Shaping a minibinder against a bacterial ketoacyl reductase

The target was 3-oxoacyl-[acyl-carrier protein] reductase from Bacillales incertae sedis, a member of an enzyme family known for its role in fatty acid synthesis. The site was a patch of loops and neighbouring helices that mixed aromatic and aliphatic side chains with charged ones and exposed backbone.

Target sequence: MQQLILLTGASGGIGEALVEELAGYGDMILQGRNIARLEALAAVVEKVSGGASRAQIWAQDLADLVTLRRYLSSLPPASVFIHAAGQPLYAPFLKTEEKDWDALFKVHVKSAYLIIQKLLPHMLSRRYGRIIFVSSLWAQVGAAGEVAYAAAKGAINALVRSLGQELSGTGITVNAVAPGAVATRMVDHYLEADARQSLVEKIPAGRLAQPSEVAHLIRFLVEQSSDYLTGEIIGMSGGLH

The starting binder, 77 residues long: ESEFDRLARLLMDSMKMSFEQGNKVAALMKFIDWVFSLDDDEEEELEKFVEDNKEELKKDFPGVDLQEFLKEVKKAK

Folding the sequences together gives this model.
Amino acid sequence: MQQLILLTGASGGIGEALVEELAGYGDMILQGRNIARLEALAAVVEKVSGGASRAQIWAQDLADLVTLRRYLSSLPPASVFIHAAGQPLYAPFLKTEEKDWDALFKVHVKSAYLIIQKLLPHMLSRRYGRIIFVSSLWAQVGAAGEVAYAAAKGAINALVRSLGQELSGTGITVNAVAPGAVATRMVDHYLEADARQSLVEKIPAGRLAQPSEVAHLIRFLVEQSSDYLTGEIIGMSGGLH
Amino acid sequence: ESEFDRLARLLMDSMKMSFEQGNKVAALMKFIDWVFSLDDDEEEELEKFVEDNKEELKKDFPGVDLQEFLKEVKKAK
Repeated sequence: MQQLILLTGASGGIGEALVEELAGYGDMILQGRNIARLEALAAVVEKVSGGASRAQIWAQDLADLVTLRRYLSSLPPASVFIHAAGQPLYAPFLKTEEKDWDALFKVHVKSAYLIIQKLLPHMLSRRYGRIIFVSSLWAQVGAAGEVAYAAAKGAINALVRSLGQELSGTGITVNAVAPGAVATRMVDHYLEADARQSLVEKIPAGRLAQPSEVAHLIRFLVEQSSDYLTGEIIGMSGGLH
Repeated sequence: ESEFDRLARLLMDSMKMSFEQGNKVAALMKFIDWVFSLDDDEEEELEKFVEDNKEELKKDFPGVDLQEFLKEVKKAK
């Protein structure tokens, strides 16, 4: 086991695909809020890797910064950090309460800042690290009813660009993967023909991304990418951008 | 009203904004993205929320059966 991978948001759809894709590359720390779900994913790591990888679970609400800081004092020195944690917040702007705004920023942005500050000294001493955010291209375009969520993803993109520049030449890369809408066949089932045609017209590939496609790109960033590839927001939009 | 139900209602209000602007696709994509972020317990809470509010949701989202749509989104997860 040459690498330790910290994955936040492991129990979400992208997070589960990442567990399946990355098992066998290294040991994993799996963060989420549901301990039973995390235990099931830990078993998947061992099964898919044929026992070559082990997983630890980290059952934590990342909006609880007091408990987060306490845990960080004993966080093992991971060389790969994948931040996929955080639910979207969809709300009219006038109905977006400060507590919801703050919780969103704590999970998506501030928790990542605290974790990276903890991991970075070890990555620097090794002259190797892979810091990867899961962003959202759809949310970054912006629409009514998603102001706070778009703001948090914009902050992540700015962090990636600036930190990627700061760490250039150190062997540590900082990138985001920004998928468009992630696929379901049910969008076709529930949309009238004219609404479905409108979706196809906006996405040149005529379909949404699968979670496994996003996970495969992240595997490339972890396992194969050059340290010249840093500070990038990498869209997976089916040609939308 | 539970915290989950409050957040689910905010989602429905946001989707309604998209629907009223003629952007049914954006509304349904918000729903998909949110459901993909839920764990199994929260998915069950959403199923209950949609059932408990089914008449209001039919009125707010004509031509969309959110109960049926949720079942299909869960299958895709």

Nothing was measured in a lab: every structure, and the verdict on every change, was computed. Each mutant was made from the running best and compared with it. All replacements were in the binder.

Lys30Phe, in the second helix, scored far below the starting design. The lysine had rested against target Tyr90 and hydrogen-bonded to the backbone of Ala144. The mutant could not be placed reliably, but a phenyl ring cannot donate that bond, and its bulk may have suited the spot poorly.

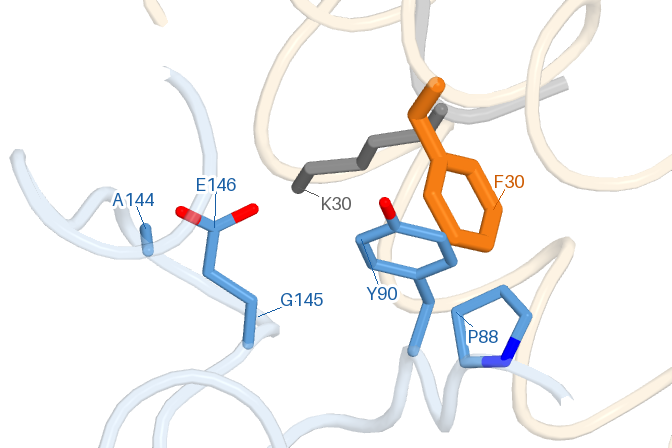
Lys30Phe overlaid on the earlier pose near target Tyr90 and Ala144, with the old side chain gray, the new one orange and target residues blue. These views use one predicted model apiece and draw its polar contacts as dashes; a bond that most other predictions lack is treated as absent in the text.

With Ser18Lys/Glu68Asp, the modelled interface deteriorated. Ser18, in the first helix, had only grazed target Ala144, while Glu68, in the fourth, had leaned on Tyr190. One side chain grew and gained a charge while the other shortened, and without a dependable pose neither could be singled out.

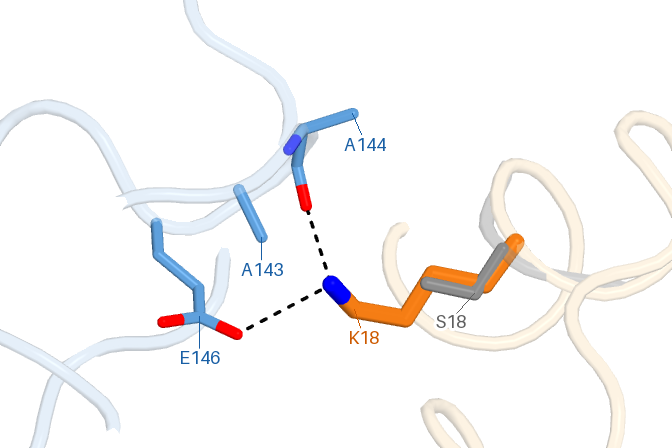
Ser18Lys beside target Ala143, Ala144 and Glu146.

Glu72Ala was predicted to improve binding and became the running best. In the fourth helix, the glutamate had lain against target Tyr190. The alanine met Leu199 instead, and binder Ser37 gained contact with Pro88. Trimming a long side chain may have let the binder settle differently against these largely nonpolar neighbours.

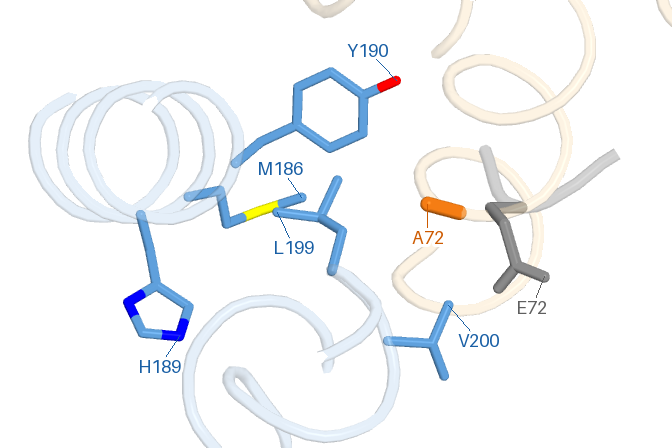
Glu72Ala among target Met186, Tyr190, Leu199 and Val200.

Lys30Phe, tried on this new background, again scored far below the running best and yielded no trustworthy pose. The alanine at 72 had evidently not made the lysine's contacts with target Tyr90 and Ala144 dispensable.

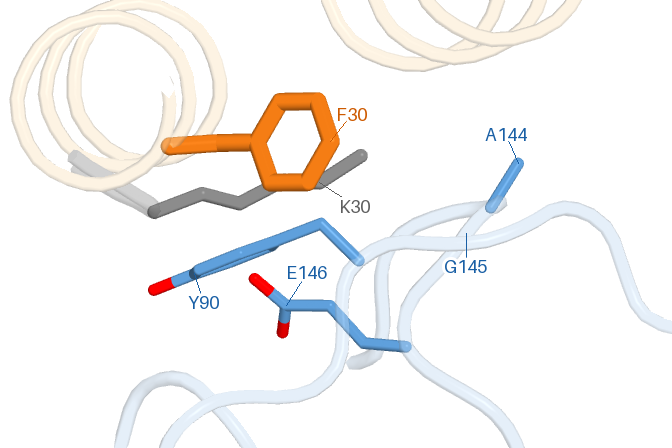
Lys30Phe with target Tyr90, Ala144, Gly145 and Glu146.

Asp33Glu was predicted to impair binding. From the second helix, the aspartate had hydrogen-bonded to target Tyr90 and nestled against Pro88, Tyr90 and Trp138. Glutamate kept the Tyr90 bond and reached Ser136 and Tyr149 to form others, while binder Lys24 gained a salt bridge with Glu192. But the packing on Pro88 and Trp138 disappeared, suggesting that the shorter side chain's fit mattered more than added polar contacts.

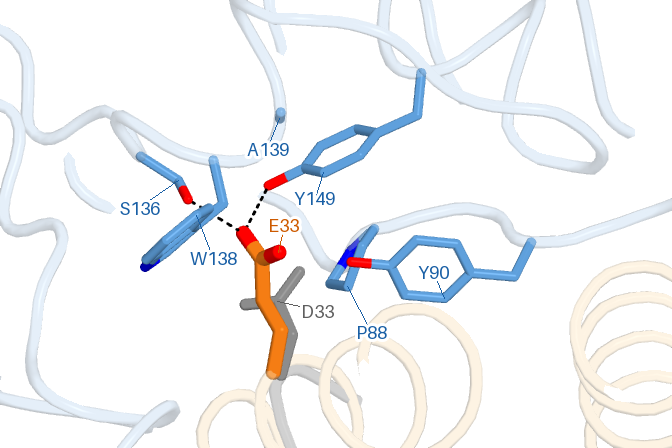
Asp33Glu amid target Pro88, Tyr90, Ser136, Trp138 and Tyr149.

Asp41Tyr left the modelled interface about the same and was not kept. The aspartate, in the third helix, had hydrogen-bonded to target Asn34, whereas the tyrosine found no lasting partner. That bond apparently contributed little.

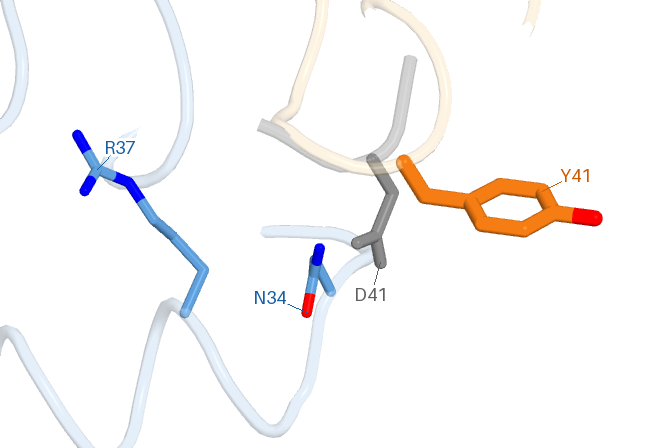
Asp41Tyr near target Asn34 and Arg37.

Under Leu38Ser/Val64Leu, the modelled interface deteriorated sharply. Both positions lay in loops, with Leu38 just brushing target Gln87 and Val64 just brushing Leu191. Such faint contacts did not explain the loss, and the mutant's placement was uncertain. Either replacement might have disturbed the binder's own shape.

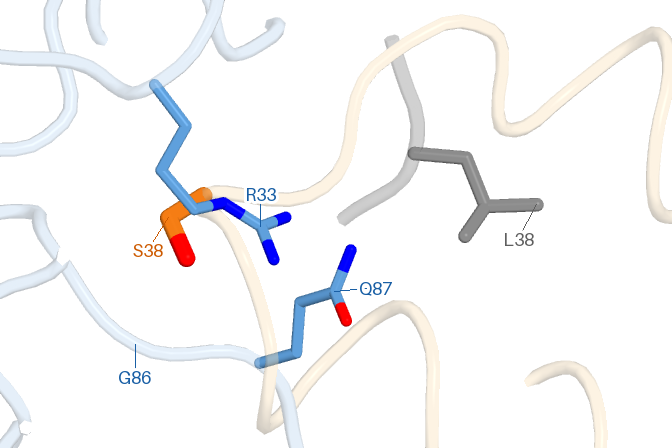
Leu38Ser overlaid on the earlier pose, near target Arg33, Gly86 and Gln87.

Lys77Arg scored below the running best. The lysine at the binder's C-terminus had made glancing contact with target Pro211, and the arginine held no consistent contact. The charge was unchanged, and so small a difference in contacts left the result unexplained.

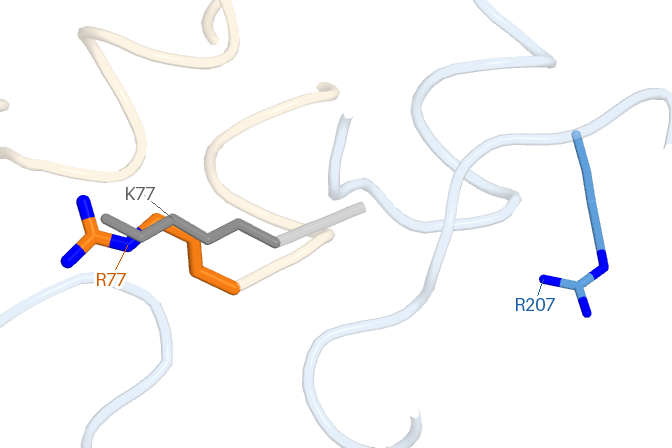
Lys77Arg near target Arg207.

Asp33Gln/Lys77Gln was predicted to impair binding severely. Gln33 lost the aspartate's hydrogen bond to target Tyr90 and its contact with Trp138, and only skimmed Pro88 and Tyr90. Gln77 brushed Thr184 in place of Pro211. Binder Lys30 gained contact with Glu146, but Ser14 lost its packing on Gly145, and Ser37 on Pro88. The weakened anchor at 33 was a plausible cause, although the replacements were not separated.

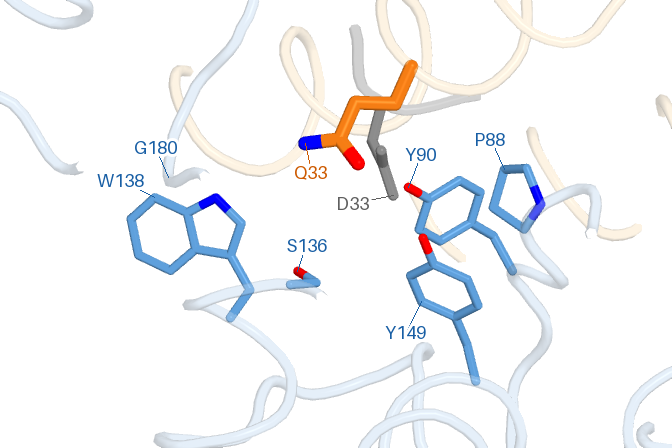
Asp33Gln with target Pro88, Tyr90, Trp138 and Tyr149.

Asp39Asn scored far below the running best. This loop aspartate had lain at the fringe of target Ser11, Asn34 and Arg37, and the asparagine made no persistent contact. Binder Ser37 gained a hydrogen bond to Gln87 but slipped off Pro88. Losing an attraction to target Arg37 may have mattered, though these contacts hardly accounted for so large a drop.

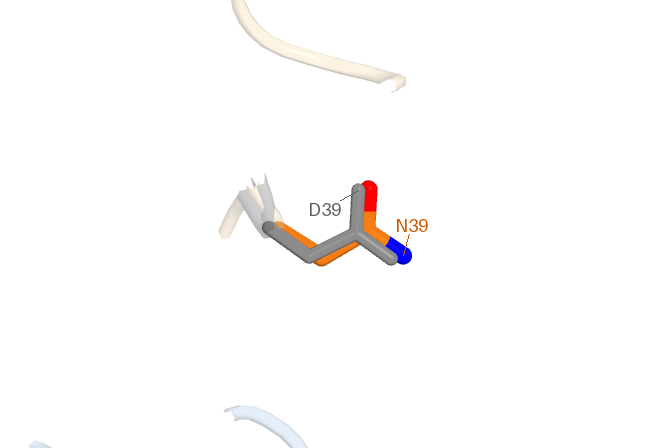
Asp39Asn, with the old binder overlaid on the new pose and no target residue near enough to draw.

Leu38Ala scored level with the running best and was set aside. Like the leucine, the alanine lightly touched target Gln87, and it also grazed Gly12 and Gly13. Binder Phe36 gained packing on Leu208, while Ser37 lost its packing on Gln87. A large side chain thus seemed unnecessary at 38, so the earlier Leu38Ser/Val64Leu result probably reflected serine in particular, the change at 64, or their combination.

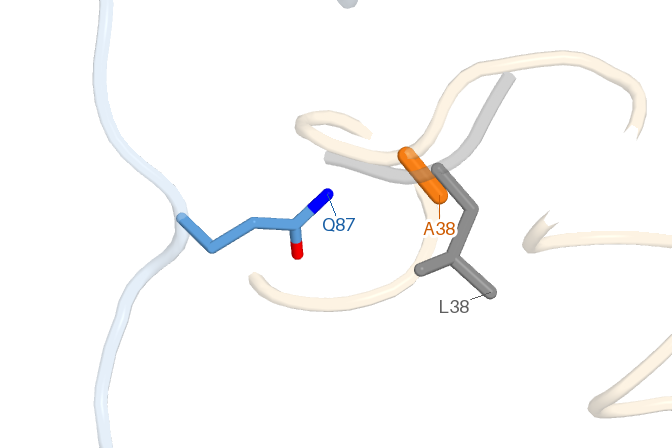
Leu38Ala beside target Gln87.

With Leu7Phe/Lys30His, the modelled interface deteriorated greatly, and no convincing pose emerged. Leu7, in the first helix, had been in marginal contact with target Leu89 and Asp100. Histidine is shorter than lysine and mostly uncharged, so it may have failed to reach the Ala144 backbone. That reading agreed with Lys30Phe, but the added bulk at 7 could also have contributed.

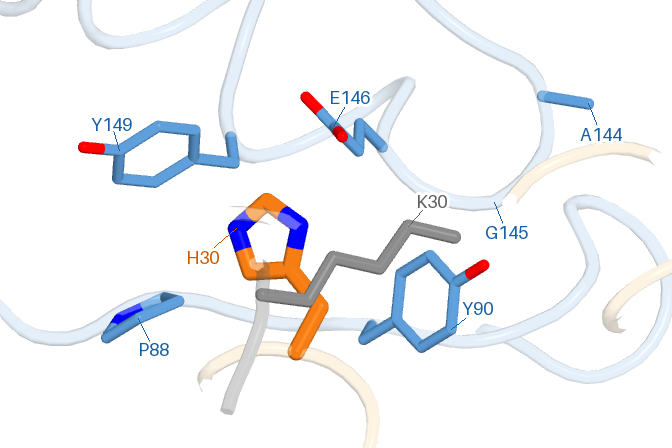
Lys30His near target Tyr90, Ala144 and Glu146.

Arg6Ile was predicted to impair binding heavily. From the first helix, the arginine had formed a salt bridge with target Asp100, despite lying near the like charge of Lys99. The mutant's position on the target was unresolved, but isoleucine cannot pair with an acid, and the bridge was probably worth more than the repulsion cost.

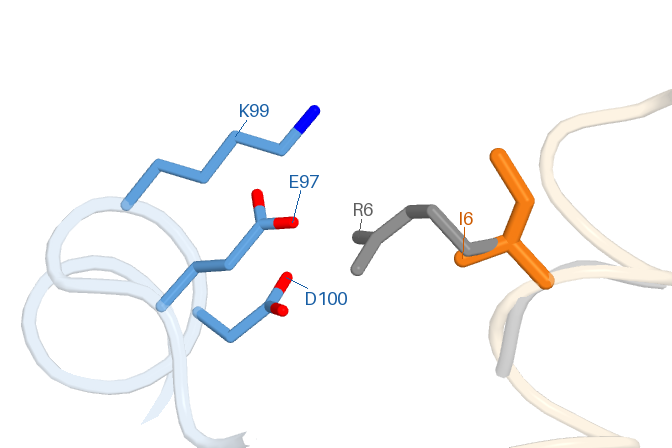
Arg6Ile overlaid on the earlier pose, beside target Glu97, Lys99 and Asp100.

The modelled interface improved with Ser18Asn/Val25Gln, which became the running best. Where the serine had scarcely reached target Ala144, the asparagine hydrogen-bonded to its backbone. Gln25, in the second helix, preserved the valine's packing on Val187. Elsewhere, binder Phe36 and Ala76 gained contact with Leu208, and Ala76 formed a backbone hydrogen bond to Gln210. An amide seemed well matched to the exposed backbone at Ala144, but the credit belonged to the pair.

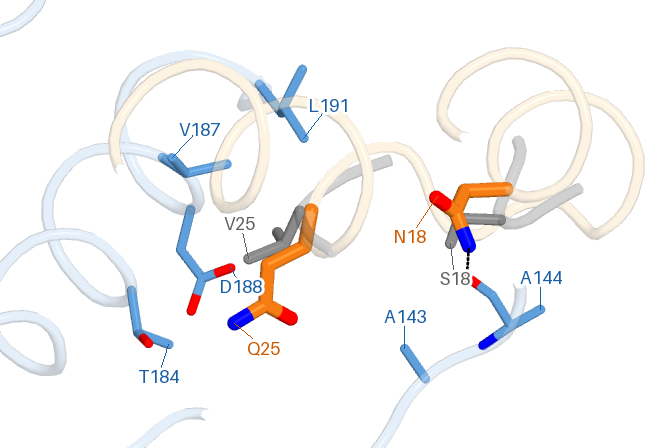
Ser18Asn/Val25Gln with target Ala144, Val187, Asp188 and Leu191.

Ser14Ala scored above the running best and was carried forward. In the first helix, the serine had fitted against target Tyr90, Ala91 and Gly145, hydrogen-bonding to the glycine's backbone. Alanine gave up that bond but retained the packing, while binder Lys30 gained contact with Gly145 and a salt bridge with Glu146. A small, nonpolar, helix-favouring residue may have allowed the lysine to engage this loop more fully.

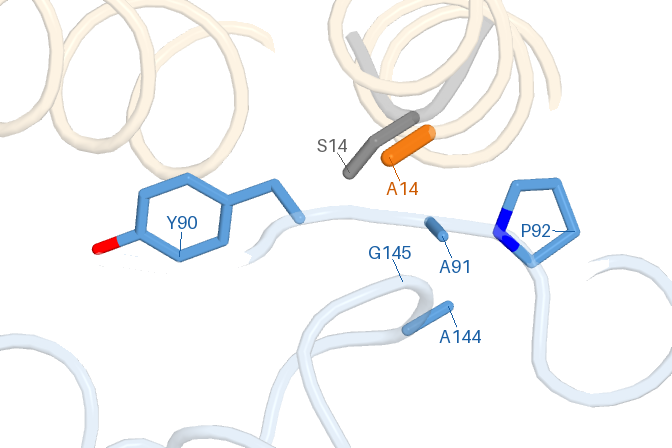
Ser14Ala against target Tyr90, Ala91 and Gly145.

Ala72Asp made no appreciable difference to predicted binding and was not adopted. By then the alanine only skirted target Met186 and Val200, and the aspartate was similarly loose beside Tyr190, Ser198 and Leu199. Since an acid was tolerated here, the earlier gain from removing glutamate may have owed more to length than to charge.

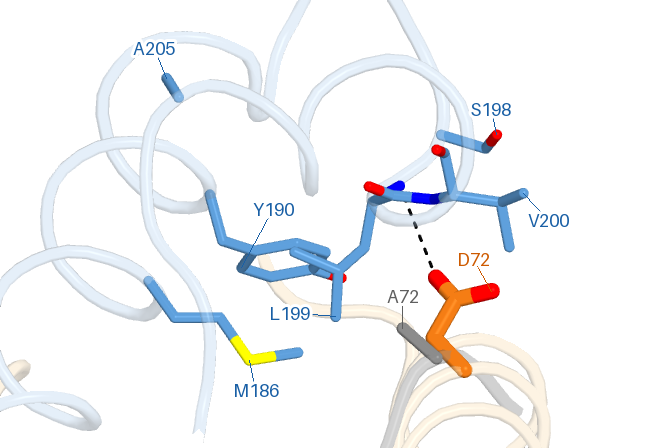
Ala72Asp near target Met186, Tyr190, Ser198, Leu199 and Val200.

The best design overall therefore carried Ser14Ala/Ser18Asn/Val25Gln/Glu72Ala. It scored far above the starting design, and its interface was modelled with confidence.

Final sequence: ESEFDRLARLLMDAMKMNFEQGNKQAALMKFIDWVFSLDDDEEEELEKFVEDNKEELKKDFPGVDLQEFLKAVKKAK

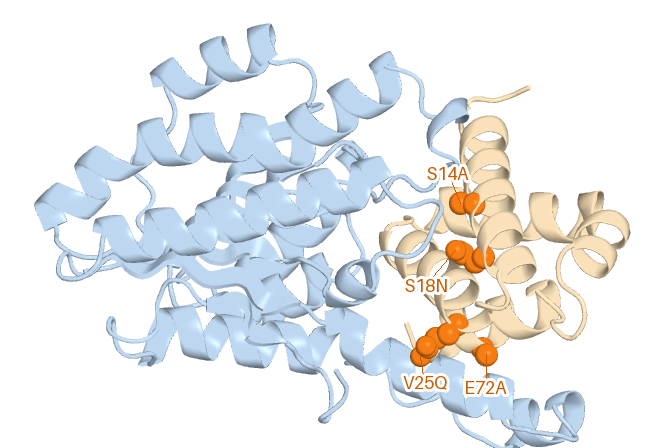
The whole final complex, with the target pale blue, the binder pale orange and the side chains that differ from the start as orange spheres.

Taken together, the predictions favored a binder that gripped two target loops, Gln87 to Pro92 and Ala144 to Glu146. Tyr90 was the hub, pairing backbone to backbone with binder Leu11 and contacting positions 14, 30 and 33. The preferred residues there were a small, nonpolar alanine at 14, a long, positive lysine at 30 to reach Ala144 and Glu146, and a short aspartate at 33. Nearby, arginine at 6 paired with target Asp100, and binder Asp13 with Lys95.

On the other side of the site, the predictions favored the amides Asn18 and Gln25 as a pair, the former bonding to the target's Ala144 backbone and the latter, in the final model, to Asp188. Binder Leu28, Phe69 and Val73 covered the target's Met186 to Leu191 stretch with hydrophobic side chains, though those positions were never varied. A short side chain suited 72, and the replacements tried alone at 38 and 41 mattered little.

The predictions argued against a ring at 30, a longer side chain at 33, a hydrophobic residue in place of Arg6 and, for less clear reasons, neutralizing Asp39 or putting arginine at 77. They favored a close fit around Tyr90 and the charge pairs beside it over simply adding hydrogen bonds.